# Minibinder design against a dipteran low molecular weight phosphotyrosine protein phosphatase

Target phosphatase: MKILFVCIGNSCRSPMAEAVLKDALAREQLDWTVDSAAIATWNVGRSPEPRCLAVLRENGLDSDHVGRQIREEDFRQFDYIFGMDEGNIRDLRELAPEDCSARIELLGDYRMKELDKIIFDPYFETGIHGFRRCYDQIVICCRNFIQQKRSG

Starting minibinder, 72 residues: RRRRRRRLVREKIRLMRRHMRDHGWSFVLDYEFVDDDDDFVVTVTEPDDDPAFWDFLRYFLRRLRERLREIV

Modelled complex:
């Protein structure tokens, strides 16, 4: 399987999700392709936001991702394209070509039922707390996604 | 209530300016509260030439206004 995570900037939520899913796949010995991209351009060529990296490192993970904008061929090459919030989903559906073969879904649809399905953009909050919350949400969603695809 | 909303605006505009400077953009940005302080207006007099400057600014301001609506 080929999985693409997308958020507005590809600096916070989507590279975090990429790193989390890569680690979970390695633990399950699954040979899936994982990448991430942005809707917008303002972080193209940049490393993930320092607070994103800090939260990953707190959990024994890291990322060497370089920010990139989503491309038209991504919609043909990936099996799943995950947005973090409803704005991401709207933007992805507007960008998708007529021959899009990827499933465009909200990552939070794989949450535990009592939890929020939206992975809110933490970039504009002060401190690291918002990033830790996103990390916890992403871990749960990635685990549930893997479990659903393996059993079903 | 008015005080909390104004404080949030001041804090988030300060944060916005910092993030915009971190992107290397050059700009002059001011803001002021309107009427009974239920809204605010942002003025940019020297915007950066990078089109991403405007995309970022619009996104940030939309998010700030969404946050203000959550404060009843």
């Amino acid at each position: 399987m080929k999985i693409l995570f997308v958020c507005i900037g590809n600096s916070c939520r989507s590279p975090m999700a990429e790193a989390v899913l890569k680690d979970a796949l390695a633990r399950e010995q699954l040979d899936w392709t994982v990448d991430s991209a942005a809707i917008a351009t303002w972080n193209v060529g940049r490393s993930p936001e320092p607070r994103c990296l800090a939260v990953l490192r707190e959990n024994g993970l890291d990322s060497d991702h370089v920010g990139r904008q989503i491309r038209e061929e991504d919609f043909r090459q990936f099996d799943y394209i995950f947005g973090m919030d409803e704005g991401n989903i709207r933007d992805l559906r507007e960008l998708a070509p007529e021959d899009c073969s990827a499933r465009i879904e909200l990552l939070g649809d794989y949450r535990m039922k009592e939890l929020d399905k939206i992975i809110f953009d933490p970039y504009f909050e002060t401190g690291i707390h918002g990033f830790r919350r996103c990390y916890d949400q992403i871990v749960i969603c990635c685990r549930n996604f893997i479990q659903q695809k393996r059993s079903g | 209530r008015r005080r909390r909303r104004r404080r949030l605006v001041r804090e988030k505009i300060r944060l916005m300016r910092r993030h915009m400077r971190d992107h290397g953009w050059s700009f002059v940005l001011d803001y002021e509260f309107v009427d009974d302080d239920d809204d605010f207006v942002v003025t940019v007099t020297e915007p950066d030439d990078d089109p991403a400057f405007w995309d970022f600014l619009r996104y940030f301001l939309r998010r700030l206004r969404e946050r203000l609506r959550e404060i009843v």

The site lay mainly on target loops, around the aromatic residues Trp42, Tyr123 and Phe124 and the acidic Asp121 and Glu125. The binder's first helix supplied positions 12, 15, 19 and 23, and its second supplied 52, 55, 56, 59, 60 and 67. Below, binder residues are spelled out and target residues take three-letter names.

All structures and effects on binding came from computer modelling, not from measurement. Each variant was made from the running best, initially the starting design.

## The second helix against Trp42 and Phe124

The first variant changed aspartate 55 to valine, phenylalanine 56 to tyrosine, phenylalanine 60 to isoleucine and arginine 63 to valine. Position 55 had touched Trp42, 56 all three aromatics and 60 Phe124, while 63 grazed Asp121 and Phe124. Predicted affinity was lower. No reliable pose emerged, perhaps because the surface meeting the aromatics had been reshaped.

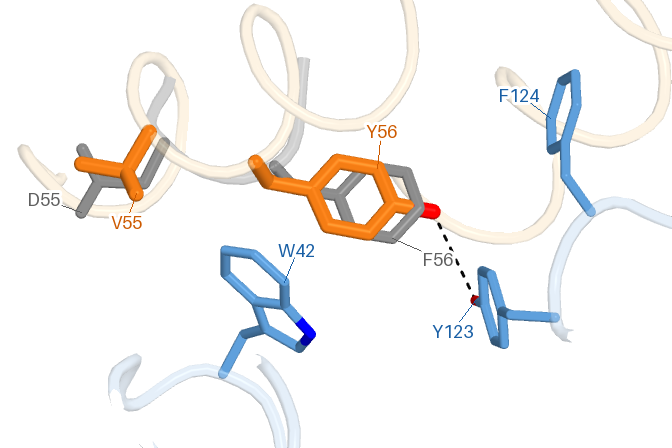
Phenylalanine 56 to tyrosine and aspartate 55 to valine near Trp42, Tyr123 and Phe124, with old side chains gray, new ones orange and target residues blue. Throughout, dashed lines are the polar contacts of just the one model drawn; only those that persist from model to model count as bonds in the text.

Next, alanine 52 to methionine, at a Trp42 contact, accompanied phenylalanine 56 to tyrosine, phenylalanine 60 to valine and arginine 63 to methionine. The set was expected to hurt badly. The binder could not be placed with confidence, leaving the cause open.

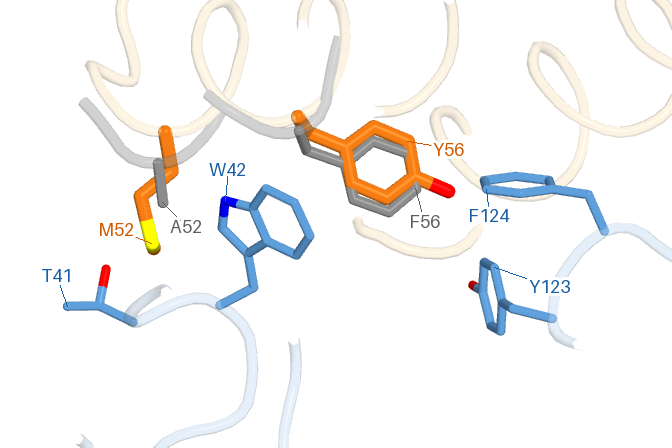
Phenylalanine 56 to tyrosine and alanine 52 to methionine near Thr41, Trp42, Tyr123 and Phe124.

Histidine 19 to leucine replaced a hydrogen-bonding partner of Tyr123. It came with valine 28 to phenylalanine, away from the interface, alanine 52 to aspartate and phenylalanine 60 to leucine. The combination was predicted to be neutral and was not kept. Leucine 19 lay against Tyr123 and Phe124 without hydrogen bonds, aspartate 52 bonded to Thr41, and leucine 60 still met Phe124. Gains and losses may have cancelled.

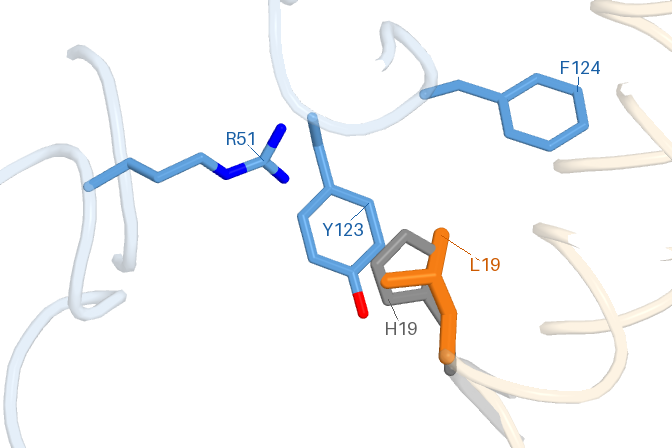
Histidine 19 to leucine beside Arg51, Tyr123 and Phe124.

Phenylalanine 56 to methionine and phenylalanine 60 to aspartate altered the aromatic contacts, while aspartate 22 to tyrosine, near Arg46, and arginine 63 to asparagine altered marginal ones. Predicted affinity was much lower. There was no dependable pose, and a charge against the Phe124 ring was one plausible cost.

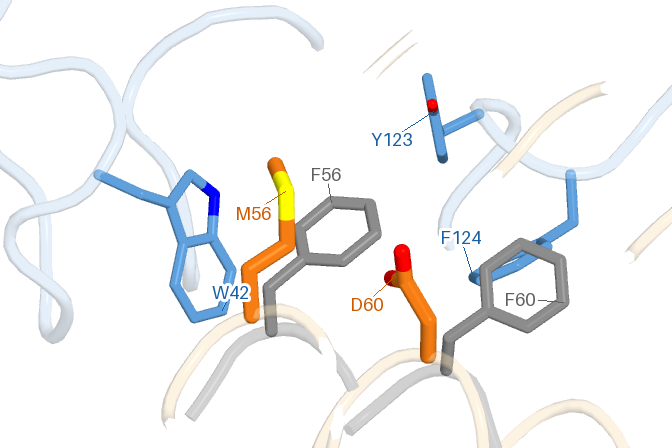
Phenylalanine 56 to methionine and phenylalanine 60 to aspartate near Trp42, Tyr123 and Phe124.

## Both helices along Tyr123 to Glu125

Another variant changed leucine 15 to valine, histidine 19 to arginine, phenylalanine 56 to leucine and arginine 67 to glutamate. The old residues had met Phe124, Tyr123, all three aromatics and Glu125, respectively. Predicted affinity was higher, and this became the running best. Arginine 19 hydrogen-bonded to the backbones of Tyr123 and Glu125, valine 15 kept Phe124, and leucine 56 kept Trp42. The added backbone bonding may have offset the lost salt bridge at 67, though no edit was tested alone.

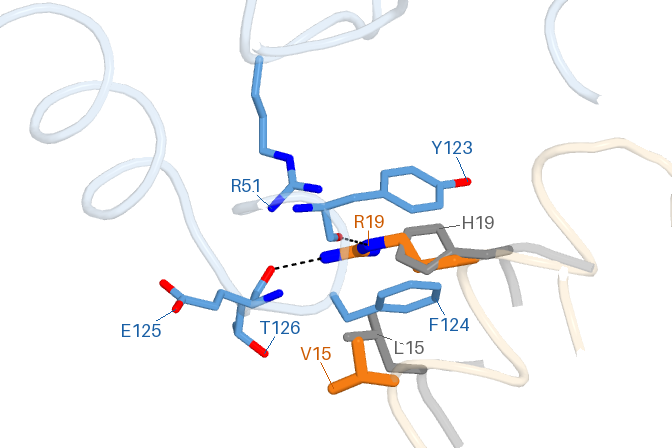
Histidine 19 to arginine and leucine 15 to valine near Arg51 and the stretch from Tyr123 to Thr126.

On that background came methionine 16 to leucine, arginine 19 to histidine, alanine 52 to aspartate and arginine 63 to threonine. Positions 16 and 63 had only brushed the target, 52 had touched Trp42, and arginine 19 had sat near Arg51. The edits were predicted to be beneficial, and all were carried forward. Histidine 19 bonded to Tyr123 and touched Glu49 and Phe124, while aspartate 52 bonded to Thr41. That new bond and relief from Arg51's like charge may both have contributed.

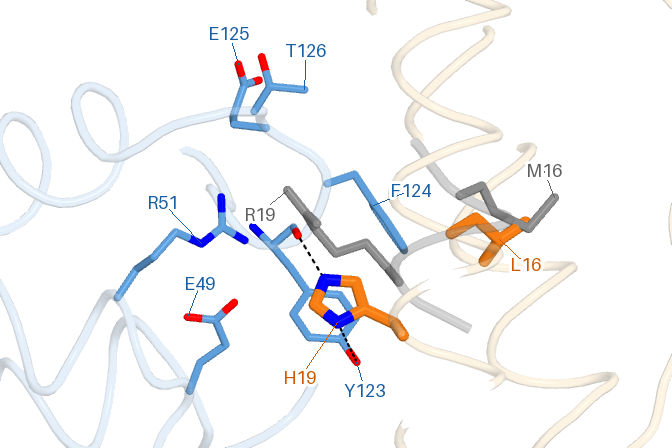
Arginine 19 to histidine and methionine 16 to leucine near Glu49, Arg51, Tyr123 and Phe124.

Valine 15 to lysine and leucine 16 to tyrosine, both beside Phe124, were combined with leucine 56 to alanine, on Trp42 and Phe124, and glutamate 67 to glutamine, near Glu125. Predicted affinity fell sharply. No pose was trustworthy, possibly because nonpolar packing had been removed at 15 and 56.

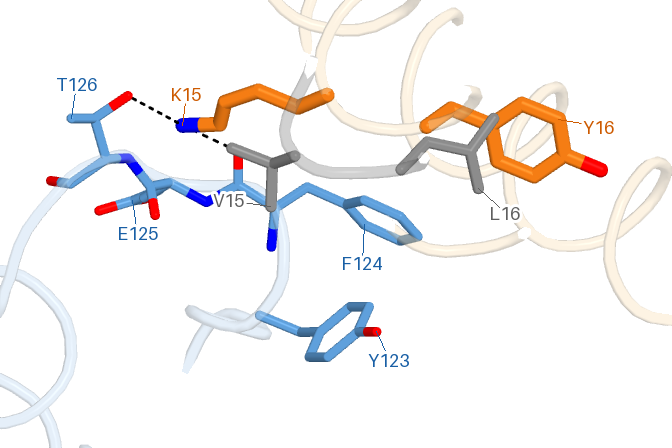
Valine 15 to lysine and leucine 16 to tyrosine along Tyr123 to Thr126.

Lysine 12 to isoleucine replaced a residue that lay on Phe124 and paired with Glu125. With it came tryptophan 25 to leucine, at the fringe of Trp42, leucine 56 to arginine and glutamate 67 to aspartate. This was predicted to be strongly deleterious. Placement was uncertain, but arginine at 56 probably suited the nonpolar patch poorly.

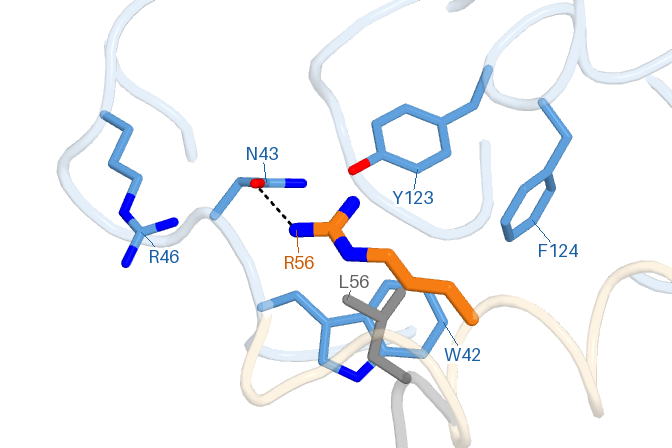
Leucine 56 to arginine among Trp42, Asn43, Arg46, Tyr123 and Phe124.

## Between Ile8, Trp42 and Asp121

Tyrosine 59 had touched Ile8, Trp42 and Phe124 and hydrogen-bonded to Asp121. Tyrosine 59 to histidine was tried with arginine 14 to alanine, outside the interface, valine 15 to isoleucine and aspartate 52 to alanine. Predicted affinity was far lower. Isoleucine 15 gained Glu125 and Thr126, but histidine 59 kept only Ile8 and Trp42, and alanine 52 lost Thr41. The missing hydrogen bonds were a likely cause.

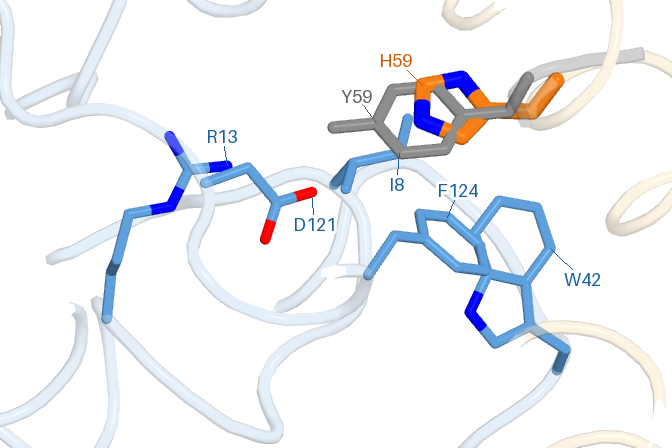
Tyrosine 59 to histidine among Ile8, Arg13, Trp42, Asp121 and Phe124.

Tyrosine 59 to glutamate followed, with aspartate 55 to alanine and leucine 56 to isoleucine, both on Trp42, and aspartate 22 to methionine, where the backbone had bonded to Arg46. These edits were expected to hurt greatly. No confident complex formed, and Asp121 may have repelled glutamate 59.

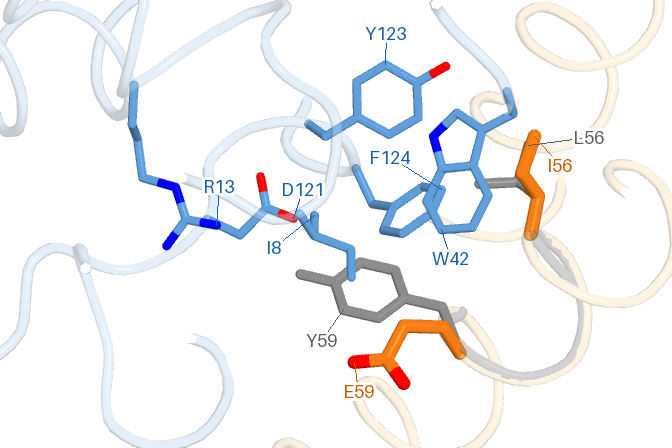
Tyrosine 59 to glutamate and leucine 56 to isoleucine, laid onto the earlier design's pose near Ile8, Trp42 and Asp121.

Leucine 56 to phenylalanine and phenylalanine 60 to valine, both Phe124 contacts, were joined by arginine 14 to methionine and aspartate 22 to threonine. Predicted affinity dropped steeply. The pose was unresolved, although valine may have been too short to cover Phe124.

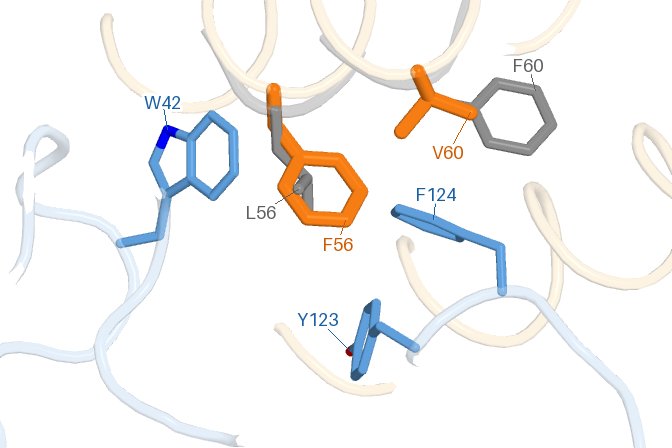
Leucine 56 to phenylalanine and phenylalanine 60 to valine near Trp42, Tyr123 and Phe124.

Leucine 56 to methionine, on Trp42 and Phe124, came with aspartate 36 to glycine and aspartate 48 to serine, in loops without steady target contact. The variant was expected to help and became the running best. Methionine 56 met Trp42 and Tyr123, valine 15 reached Thr126, and leucine 16 settled against Phe124. Flexible methionine may have fitted well while phenylalanine 60 remained, unlike in its earlier pairing with aspartate 60, but the loop edits could also have mattered.

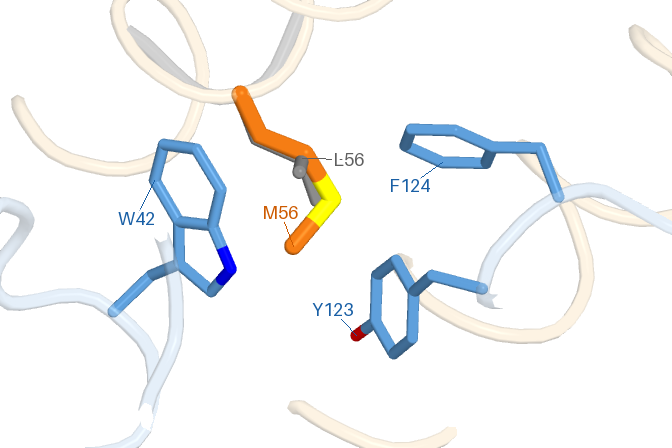
Leucine 56 to methionine beside Trp42, Tyr123 and Phe124.

## Around Phe124, Thr41 and Asp121

Leucine 16 to methionine and phenylalanine 60 to histidine changed Phe124 contacts, alongside arginine 18 to aspartate, near Arg51, and aspartate 52 to alanine, at Thr41. Predicted affinity was much lower. The binder shifted, position 16 left the target, and bonds to Thr41 and the Tyr123 backbone disappeared. Histidine 60 still met Phe124, but was perhaps too polar a partner.

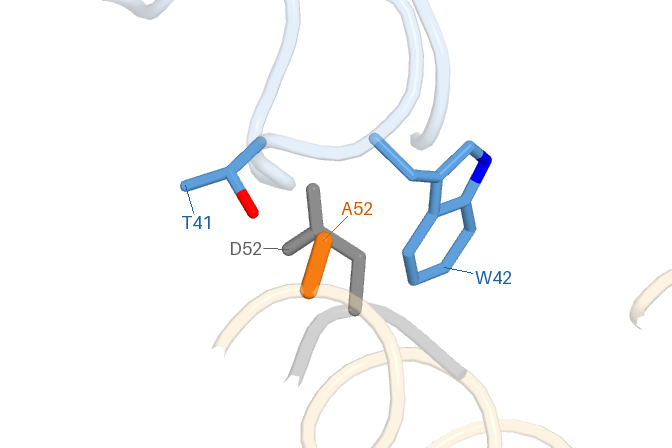
Aspartate 52 to alanine beside Thr41 and Trp42.

Glutamate 11 to alanine, at the edge of Thr126, accompanied leucine 16 to glycine, tyrosine 59 to glutamine and phenylalanine 60 to leucine, all on Phe124. The set was predicted to be highly deleterious and gave no reliable pose. Since leucine 60 had appeared in a neutral variant, the lost tyrosine ring and helix-weakening glycine were likelier causes.

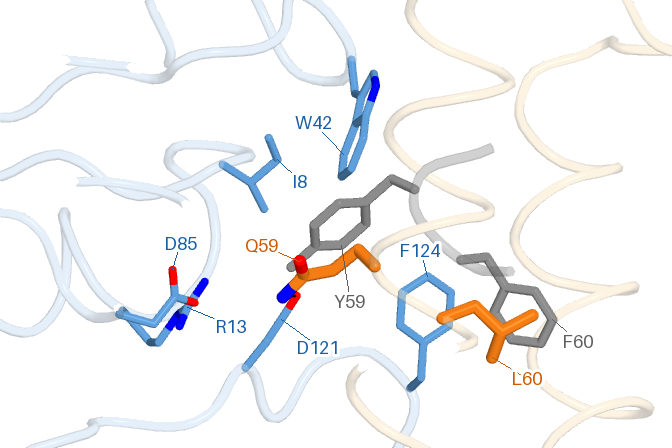
Tyrosine 59 to glutamine and phenylalanine 60 to leucine near Ile8, Trp42, Asp121 and Phe124.

The next variant changed valine 15 to leucine, arginine 18 to glutamate, aspartate 22 to tyrosine and tyrosine 59 to arginine. These positions had lain by Phe124, Arg51, Arg46 and Asp121, respectively. Predicted affinity was far lower. Without a secure pose, nothing showed that arginine could replace tyrosine's bond to Asp121 or its ring packing.

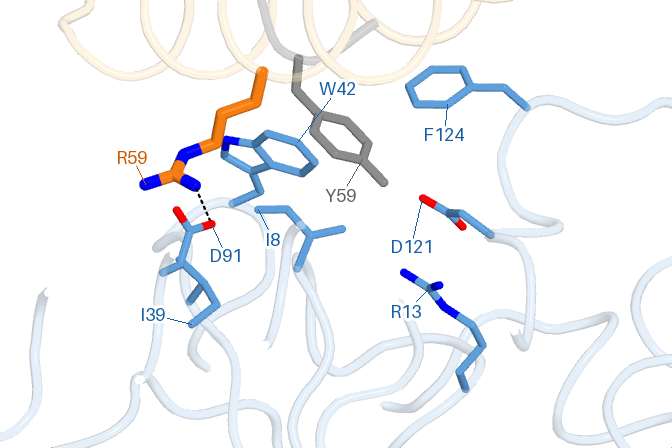
Tyrosine 59 to arginine among Ile8, Arg13, Trp42, Asp121 and Phe124.

Lysine 12 to leucine, aspartate 52 to threonine and tyrosine 59 to glutamate replaced partners of Phe124, Thr41 and Asp121. Together they were expected to hurt severely. The binder's position was again uncertain, consistent with an acid at 59 being unwelcome beside Asp121.

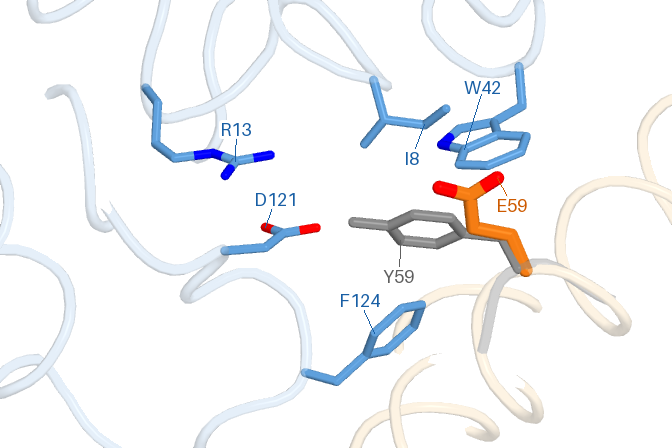
Tyrosine 59 to glutamate, laid onto the earlier design's pose near Ile8, Arg13, Trp42, Asp121 and Phe124.

Lysine 12 to arginine and leucine 16 to glutamine, both on Phe124, came with methionine 56 to isoleucine, on Trp42 and Tyr123. Predicted affinity fell a long way. No convincing pose remained, perhaps because of added polarity at 16 or branching near the backbone at 56.

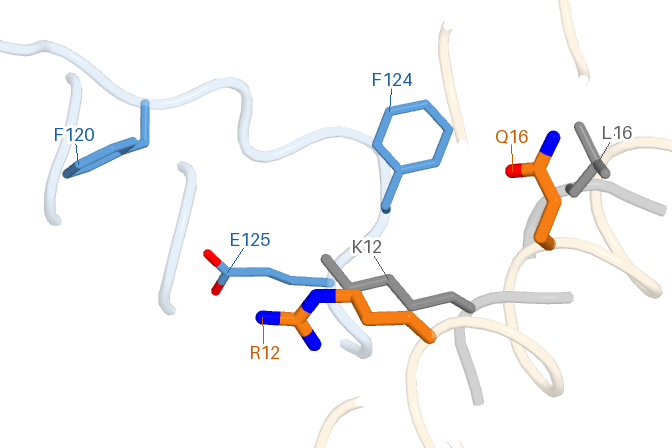
Lysine 12 to arginine and leucine 16 to glutamine near Phe120, Phe124 and Glu125.

## The whole interface

The overall best had a confidently modelled interface and much higher predicted affinity than the start. It differed by valine 15, leucine 16, glycine 36, serine 48, aspartate 52, methionine 56, threonine 63 and glutamate 67.

Final design: RRRRRRRLVREKIRVLRRHMRDHGWSFVLDYEFVDGDDDFVVTVTEPSDDPDFWDMLRYFLRTLREELREIV

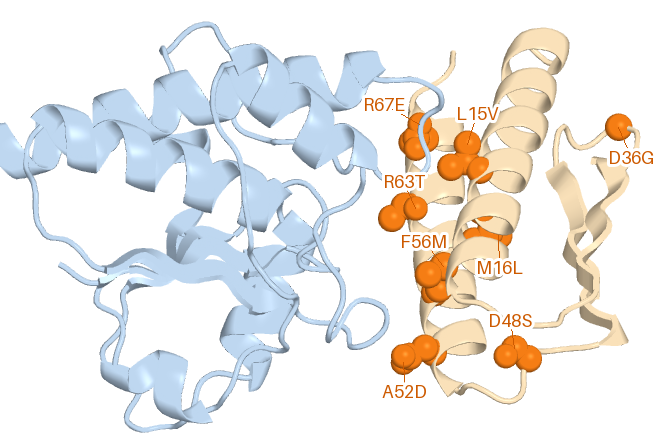
The final complex, with the target pale blue, the binder pale orange and side chains that differ from the start as orange spheres.

Because edits always came in groups, preferences at single positions remained inferences. The predictions favored nonpolar cover for the target's aromatics: valine 15, leucine 16, phenylalanine 60 and the long side chain of lysine 12 around Phe124, with methionine or leucine at 56 against Trp42. They also favored hydrogen bonds around that patch, from tyrosine 59 to Asp121, histidine 19 to the Tyr123 backbone and aspartate 52 to Thr41. Histidine 23, never edited, bonded to Asn43 and the Trp42 backbone. The predictions disfavored every variant that replaced tyrosine 59 or lysine 12, put tyrosine, alanine, arginine or isoleucine at 56, or put a polar or beta-branched residue at 60.